The target was a stress-response A/B barrel domain-containing protein.

Target sequence: MVCQVSLFTLKPDVTPERLEEMMWTTRTTLLRIREILHLNVGKRIRAEDPWHWFVSLEVESLDKLAIAQDDPHYFKYVRDVIESSVDQSQVLTFEMEPRKDVKYS

Starting nanobody, numbered sequentially along its chain: QLQLVESGGGLVQAGGSMRLSCAASGSILFFAMGWHRQAPGKQRELVAAIQSGNTRYDDSVKGRFTISRDNTKNTVYLQMNSLKVEDTAVYYCARLVDLDTDEASYWGQGTQVTVSS

Computed backbone of the complex, before any changes:
């Protein structure tokens, strides 16, 4: 399992309402990608924290991450959310430990 | 499909400088981009990578090489200073899966860099 965490700052003109729209768009766009198994989107709690919001995604492997990055929905997310409204970003990729507490529904 | 075209290679004396360019046919914003090299008889190795303002360098080139990009031109650069004969290789531009791995999704055709003593 591989997790990619993207930390973001916002361009100066982004309003709280625009951020909520960005988080919604990110979730609805990236969840269309088959290779993305889990997705988290969140915003800072403290106004002074240097990173304003984040996206984390989980894929089975680096090969699956490469496939996800070529999906049309991934390009839509980059264009409509990142290019339009993000100032700085830091992208970190991690190998995840196997999930130990699996719930069946 | 992303296409990557390298330019700027050639012959240079040891101690000299050279700048490589890599033109991409599509947006490279937010993606990891890098330079690999392959010397005669050796495996292809990552030289430098850049993603979202973060960079990574192979130890053999730290302090001498600088990777950068111009998102408005969809172009990645490799500034090579204090060149050594050991830097002689074919240099490849690549789109990487992420900054911290050597895995590439797309490759350029390569540009030859030859450093003479």
């Amino acid at each position: 399992m591989v997790c990619q965490v993207s930390l973001f700052t916002l361009k100066p003109d982004v309003t709280p309402e625009r951020l909520e729209e960005m988080m919604w768009t990110t979730r609805t766009t990236l969840l269309r990608i088959r290779e993305i198994l889990h997705l988290n989107v969140g915003k800072r709690i403290r106004a002074e924290d240097p990173w304003h919001w984040f996206v984390s995604l989980e894929v089975e492997s680096l090969d699956k991450l490469a496939i996800a990055q070529d999906d049309p929905h991934y390009f839509k997310y980059v264009r409509d959310v990142i290019e339009s409204s993000v100032d700085q970003s830091q992208v970190l990729t991690f190998e995840m430990e196997p999930r130990k507490d699996v719930k069946y529904s | 499909q992303l296409q990557l075209v390298e330019s700027g290679g050639g012959l240079v004396q040891a101690g000299g400088s050279m700048r490589l360019s890599c033109a991409a046919s599509g947006s490279i914003l937010f993606f990891a981009m890098g330079w690999h090299r392959q010397a005669p008889g050796k495996q292809r190795e990552l030289v430098a990578a850049i993603q979202s303002g973060n960079t990574r360098y192979d130890d053999s080139v730290k302090g001498r090489f600088t990777i950068s990009r111009d998102n408005t031109k969809n172009t990645v650069y490799l500034q090579m200073n204090s060149l050594k004969v050991e830097d002689t290789a074919v240099y490849y531009c690549a789109r990487l899966v992420d900054l911290d791995t050597d895995e590439a999704s797309y490759w350029g055709q390569g540009t030859q860099v030859t450093v003479s003593s």

Every structure and every effect on binding described here came from computation, not from experiment.

## Tyrosine at position 95

The first variant carried tyrosine in place of Arg95, a residue in the binder's CDR3 loop that formed a salt bridge with the target's Asp70. Its predicted binding was far weaker than that of the starting design, and the complex could not be modelled reliably. Loss of the charge pair was the likely cause, since a neutral ring cannot balance a carboxylate.

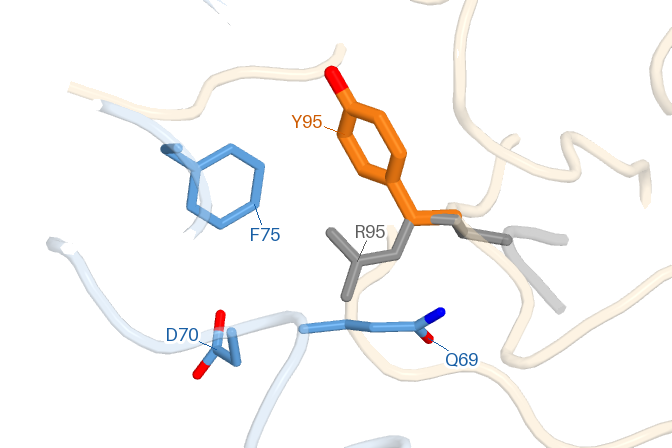
Tyrosine (orange) in place of Arg95 (gray), with the target's Gln69, Asp70 and Phe75 in blue. The close-ups each come from a single predicted structure, whose polar contacts are dashed; the discussion ignores those that don't recur across predictions.

## Valine at position 95

Valine in place of Arg95 put a short hydrocarbon where the partner of the target's Asp70 had been. Under this substitution, the modelled interaction was strongly disfavoured relative to the starting design. Again no dependable binding geometry emerged. That neither a large nor a small neutral residue served suggested a need for arginine's charge and reach.

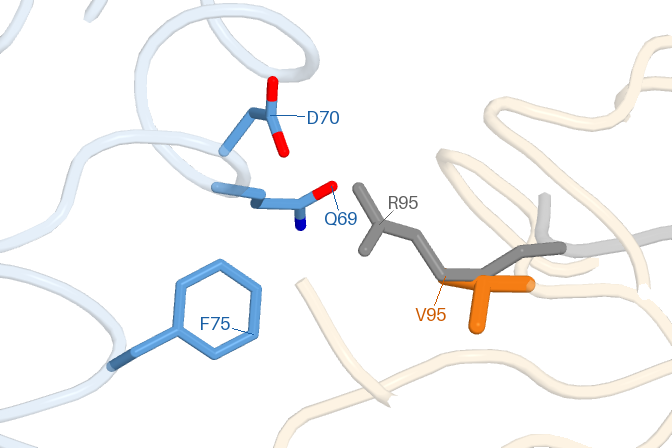
Valine in place of Arg95, with the target's Gln69, Asp70 and Phe75.

## Leucine at position 30

Leucine was tried in place of Phe30 in CDR1, whose ring lay against the target's Ser6, Phe8, Tyr74, Val78, Ile82, Ser89 and Val91. The substitution was expected to leave affinity about intact, and was not kept. Leucine touched the target's Phe8, Tyr77 and Ile82. Several contacts elsewhere were lost, but new ones, including a backbone hydrogen bond from the binder's Ser27 to the target's Glu83, may have compensated.

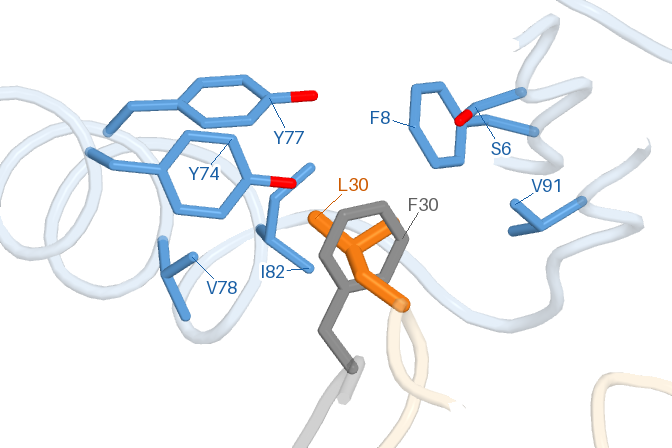
Leucine in place of Phe30, with target residues including Phe8, Tyr77, Val78 and Ile82.

## Arginine at position 29

Arginine in place of Leu29 changed a CDR1 residue that rested against the target's Glu83. In the predictions, this binder underperformed the starting design. It could not be placed on the target with confidence, so the cause remained unclear, but a positive charge near a glutamate was apparently not enough.

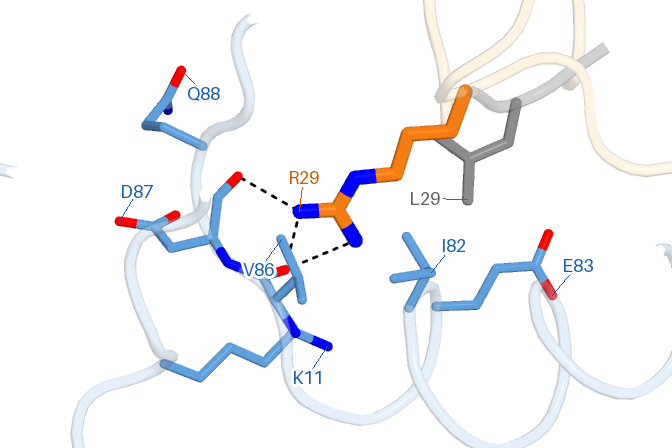
Arginine in place of Leu29, with target residues including Lys11, Glu83 and Asp87.

## Histidine at position 29

Histidine in place of Leu29 offered the target's Glu83 a compact polar ring instead of a hydrocarbon. Versus the starting design, this variant was predicted to be much the stronger binder, and it became the best design so far. Histidine lay against Glu83 just as leucine had, so the contacts did not explain the gain. A better local fit was one possibility.

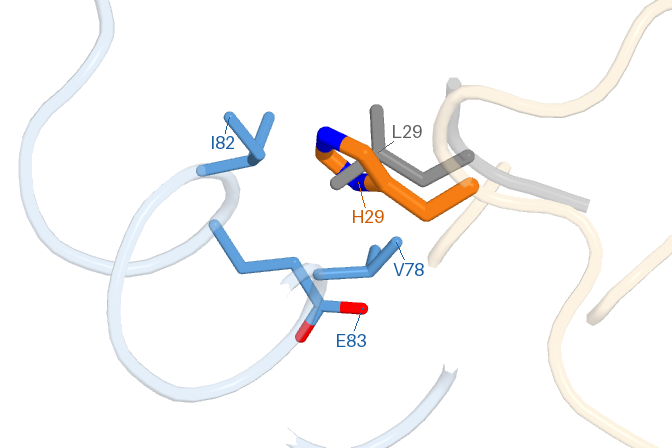
Histidine in place of Leu29, with the target's Val78, Ile82 and Glu83.

## Leucine at position 103

With His29 retained, leucine was put in place of Glu103, a CDR3 residue whose negative charge sat close to the target's Asp63. Computed binding was stronger than that of the best design so far, and the substitution was carried forward. Leu103 settled against the target's Leu62, which the binder's Val97 ceased to touch. The gain probably reflected relief of charge repulsion, the new hydrophobic contact, or both.

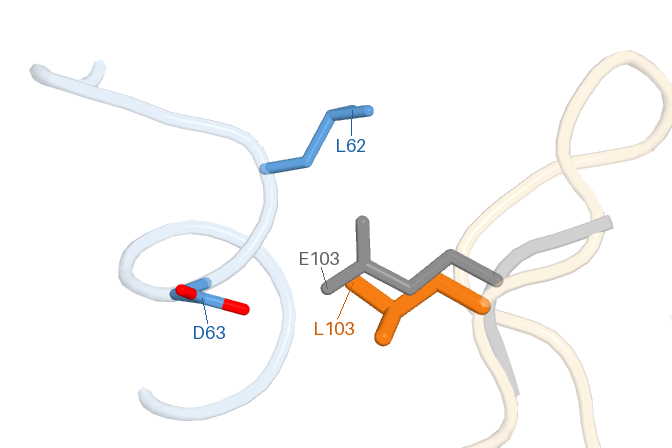
Leucine in place of Glu103, with the target's Leu62 and Asp63.

## Glutamine at position 54

Glutamine in place of Asn54 lengthened a CDR2 side chain that only grazed the target's Ser89 and Gln90. The modelled interaction was essentially unaffected, and asparagine stayed. Glutamine lay against Gln90 and formed a hydrogen bond to the backbone of the target's Val91. Such a bond may bring little when it merely replaces one with water.

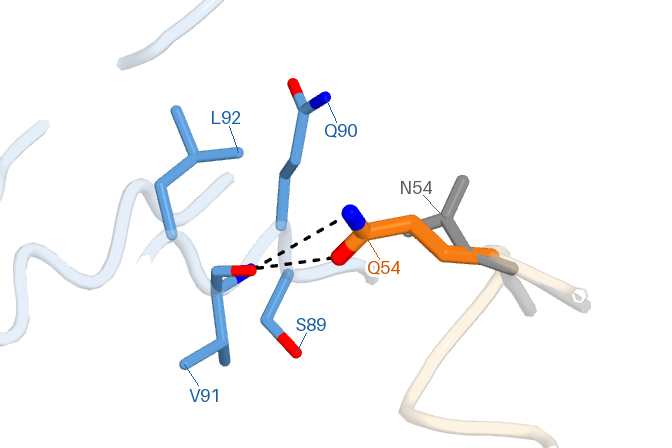
Glutamine in place of Asn54, with the target's Ser89, Gln90, Val91 and Leu92.

## Glycine at position 105

Glycine in place of Ser105 removed a CDR3 side chain in marginal contact with the target's Ala66. This was expected to lower affinity sharply relative to the best design so far. Glycine made no persistent contact with the target, but so small a loss hardly explained the result. Serine may have helped to hold the loop in shape, whereas glycine permits more backbone motion.

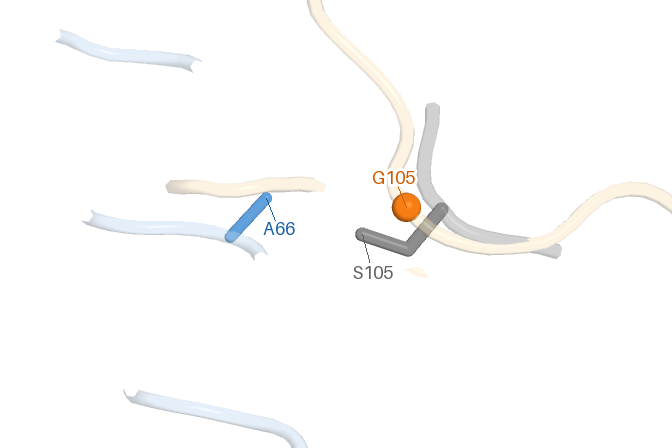
Glycine in place of Ser105, with the target's Ala66.

## Isoleucine at position 98

Isoleucine was introduced in place of Asp98 in CDR3, which lay against the target's Thr93 and shared a hydrogen bond with it. The binder bearing isoleucine was predicted to outperform the best design so far, and succeeded it. Ile98 gave up the hydrogen bond but still touched Thr93 and also reached the target's Leu62. This largely nonpolar patch probably suited a hydrocarbon better than a carboxylate, which is costly to strip of water.

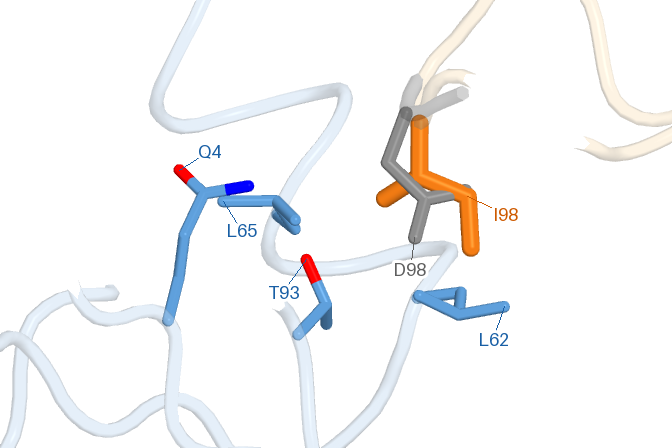
Isoleucine in place of Asp98, with the target's Gln4, Leu62, Leu65 and Thr93.

## Leucine at position 30, revisited

Leucine in place of Phe30 was tried again, now alongside His29, Ile98 and Leu103. Here the phenyl ring had touched the target's Phe8, Val78, Ile82 and Val91. Versus the best design so far, the variant was computed to be the weaker binder, and phenylalanine stayed.

Leucine met the target's Phe8, Tyr77 and Ile82 but not Val78 or Val91, while the binder's His29 gained a contact with Ile82. The smaller side chain probably covered this hydrophobic surface less fully, a shortfall that the starting design had seemingly been able to absorb.

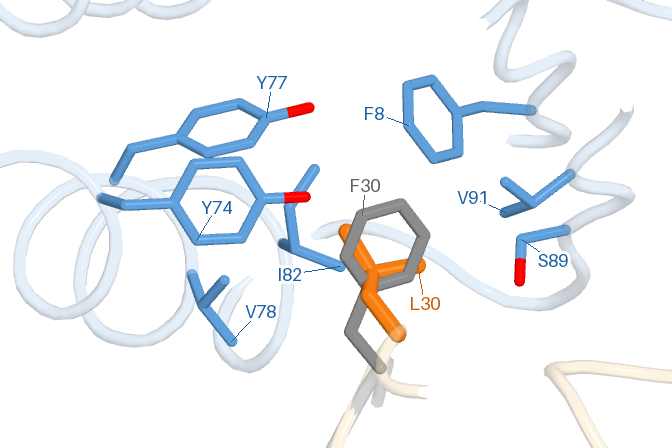
Leucine in place of Phe30, with target residues including Phe8, Tyr77, Val78, Ile82 and Val91.

## Tryptophan at position 105

Tryptophan in place of Ser105 put a large ring system where serine had just brushed the target's Ala66. Predicted binding was far weaker than that of the best design so far. No trustworthy arrangement of the complex was found. The bulk may have crowded the interface or distorted CDR3, and together with the glycine result this suggested a structural role for serine.

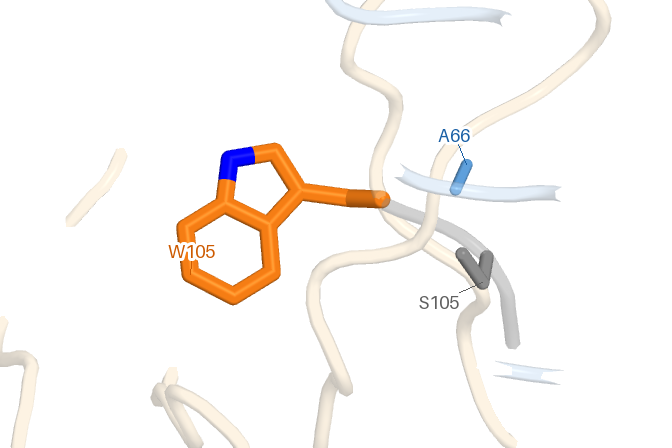
Tryptophan in place of Ser105, laid onto the earlier design's pose, with the target's Ala66.

## Isoleucine at position 29

Isoleucine in place of His29 returned a hydrocarbon to the position beside the target's Glu83. Under this substitution the computed interaction was about unchanged, and histidine was retained. Isoleucine also rested on Glu83. Histidine's polarity therefore seemed dispensable, at least in this design, and its earlier advantage over leucine may have been a matter of shape or loop conformation.

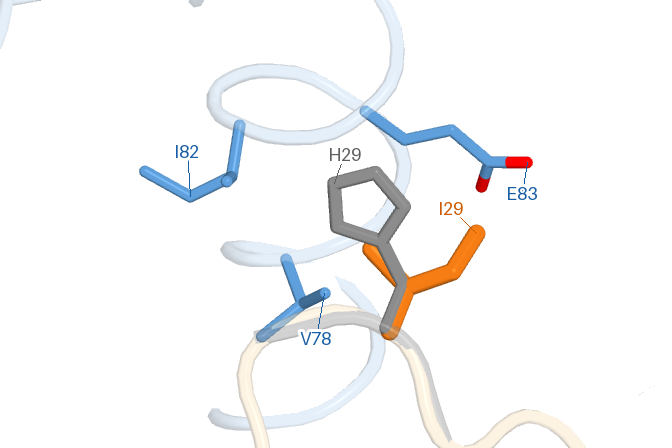
Isoleucine in place of His29, with the target's Val78, Ile82 and Glu83.

## Lysine at position 106

Lysine was put in place of Tyr106, a CDR3 residue that both leaned on the target's Asp70 and hydrogen-bonded to it. The substitution was expected to lower affinity, and was set aside. Despite its complementary charge, lysine scarcely reached Asp70. The rigid tyrosine ring probably supplied a packing surface and a well-placed hydroxyl that a flexible chain could not reproduce.

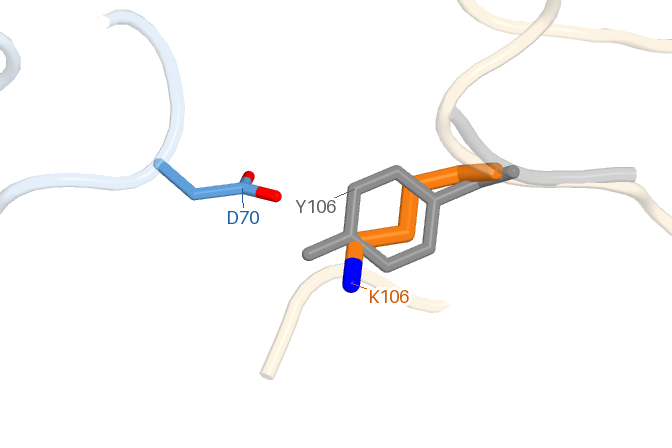
Lysine in place of Tyr106, with the target's Asp70.

## Histidine at position 54

Histidine in place of Asn54 brought a ring to the site that lightly touched the target's Ser89 and Gln90. In the predictions, this binder performed like the best design so far, which remained unchanged. Histidine formed a hydrogen bond to the backbone of Ser89 and lay against Gln90. As with glutamine, the added contacts may only have repaid the cost of displacing water.

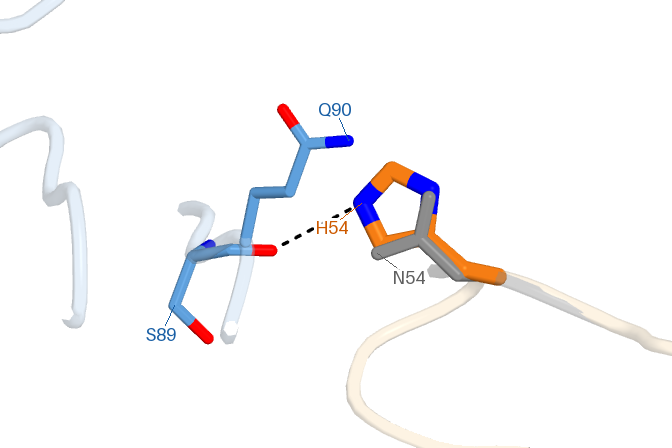
Histidine in place of Asn54, with the target's Ser89 and Gln90.

## Aspartate at position 54

Aspartate in place of Asn54 added a negative charge, with little change of shape, where the amide had skimmed the target's Ser89 and Gln90. Versus the best design so far, the variant was predicted to be an equally good binder, and it was not adopted. Aspartate kept only a faint contact with Gln90, consistent with a peripheral position that contributed little.

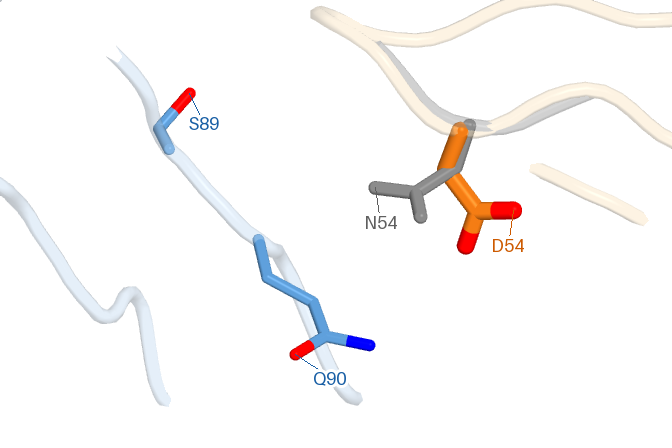
Aspartate in place of Asn54, with the target's Ser89 and Gln90.

## Glycine at position 52

Glycine in place of Ser52 removed a CDR2 side chain that sat against the target's Ser89 and hydrogen-bonded to it. Modelled binding was on a par with that of the best design so far, and serine was kept. Glycine lost the bond and hardly touched Ser89, which implied that this polar contact had been worth little.

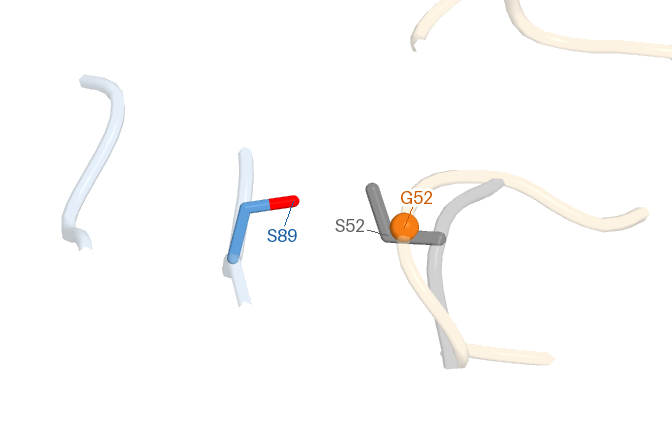
Glycine in place of Ser52, with the target's Ser89.

## What the predictions favoured

The best design overall carried histidine in place of Leu29, isoleucine in place of Asp98 and leucine in place of Glu103. It was predicted to bind far better than the starting design, through a confidently modelled interface.

Final sequence: QLQLVESGGGLVQAGGSMRLSCAASGSIHFFAMGWHRQAPGKQRELVAAIQSGNTRYDDSVKGRFTISRDNTKNTVYLQMNSLKVEDTAVYYCARLVILDTDLASYWGQGTQVTVSS

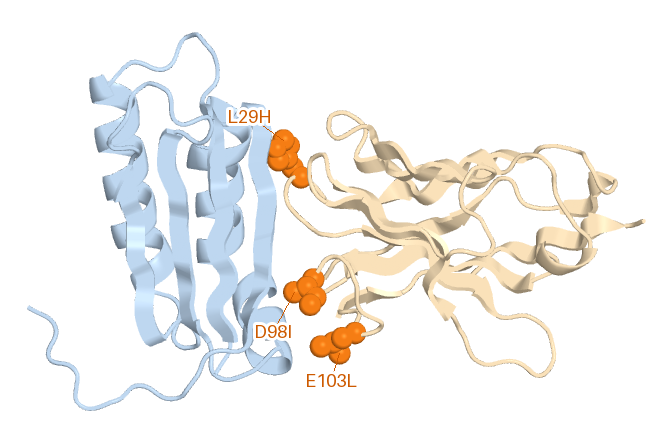
The whole final complex, with the target in pale blue, the binder in pale orange and the side chains that differ from the start as orange spheres.

In CDR3, the predictions favoured arginine at 95 and tyrosine at 106, both engaging the target's Asp70. They also favoured aliphatic side chains at 98 and 103 against the target's Leu62. The binder's Val97, which was never varied, added contacts with the target's Leu65 and Ala66 and a backbone hydrogen bond to Gln69.

In CDR1, the preferred residues were phenylalanine at 30, spanning the target's Phe8, Val78, Ile82 and Val91, and histidine or isoleucine at 29 beside its Glu83. The binder's Phe31, also unvaried, lay on the target's Gln69, Tyr74 and Phe75. Positions 52 and 54 in CDR2 tolerated every substitution tried, whether hydrogen bonds were gained or lost.

The predictions argued against acidic residues at binder positions 98 and 103, tyrosine or valine at 95, and glycine or tryptophan in place of Ser105. They also disfavoured arginine at 29 and lysine at 106, even though each position lay beside an acidic residue of the target.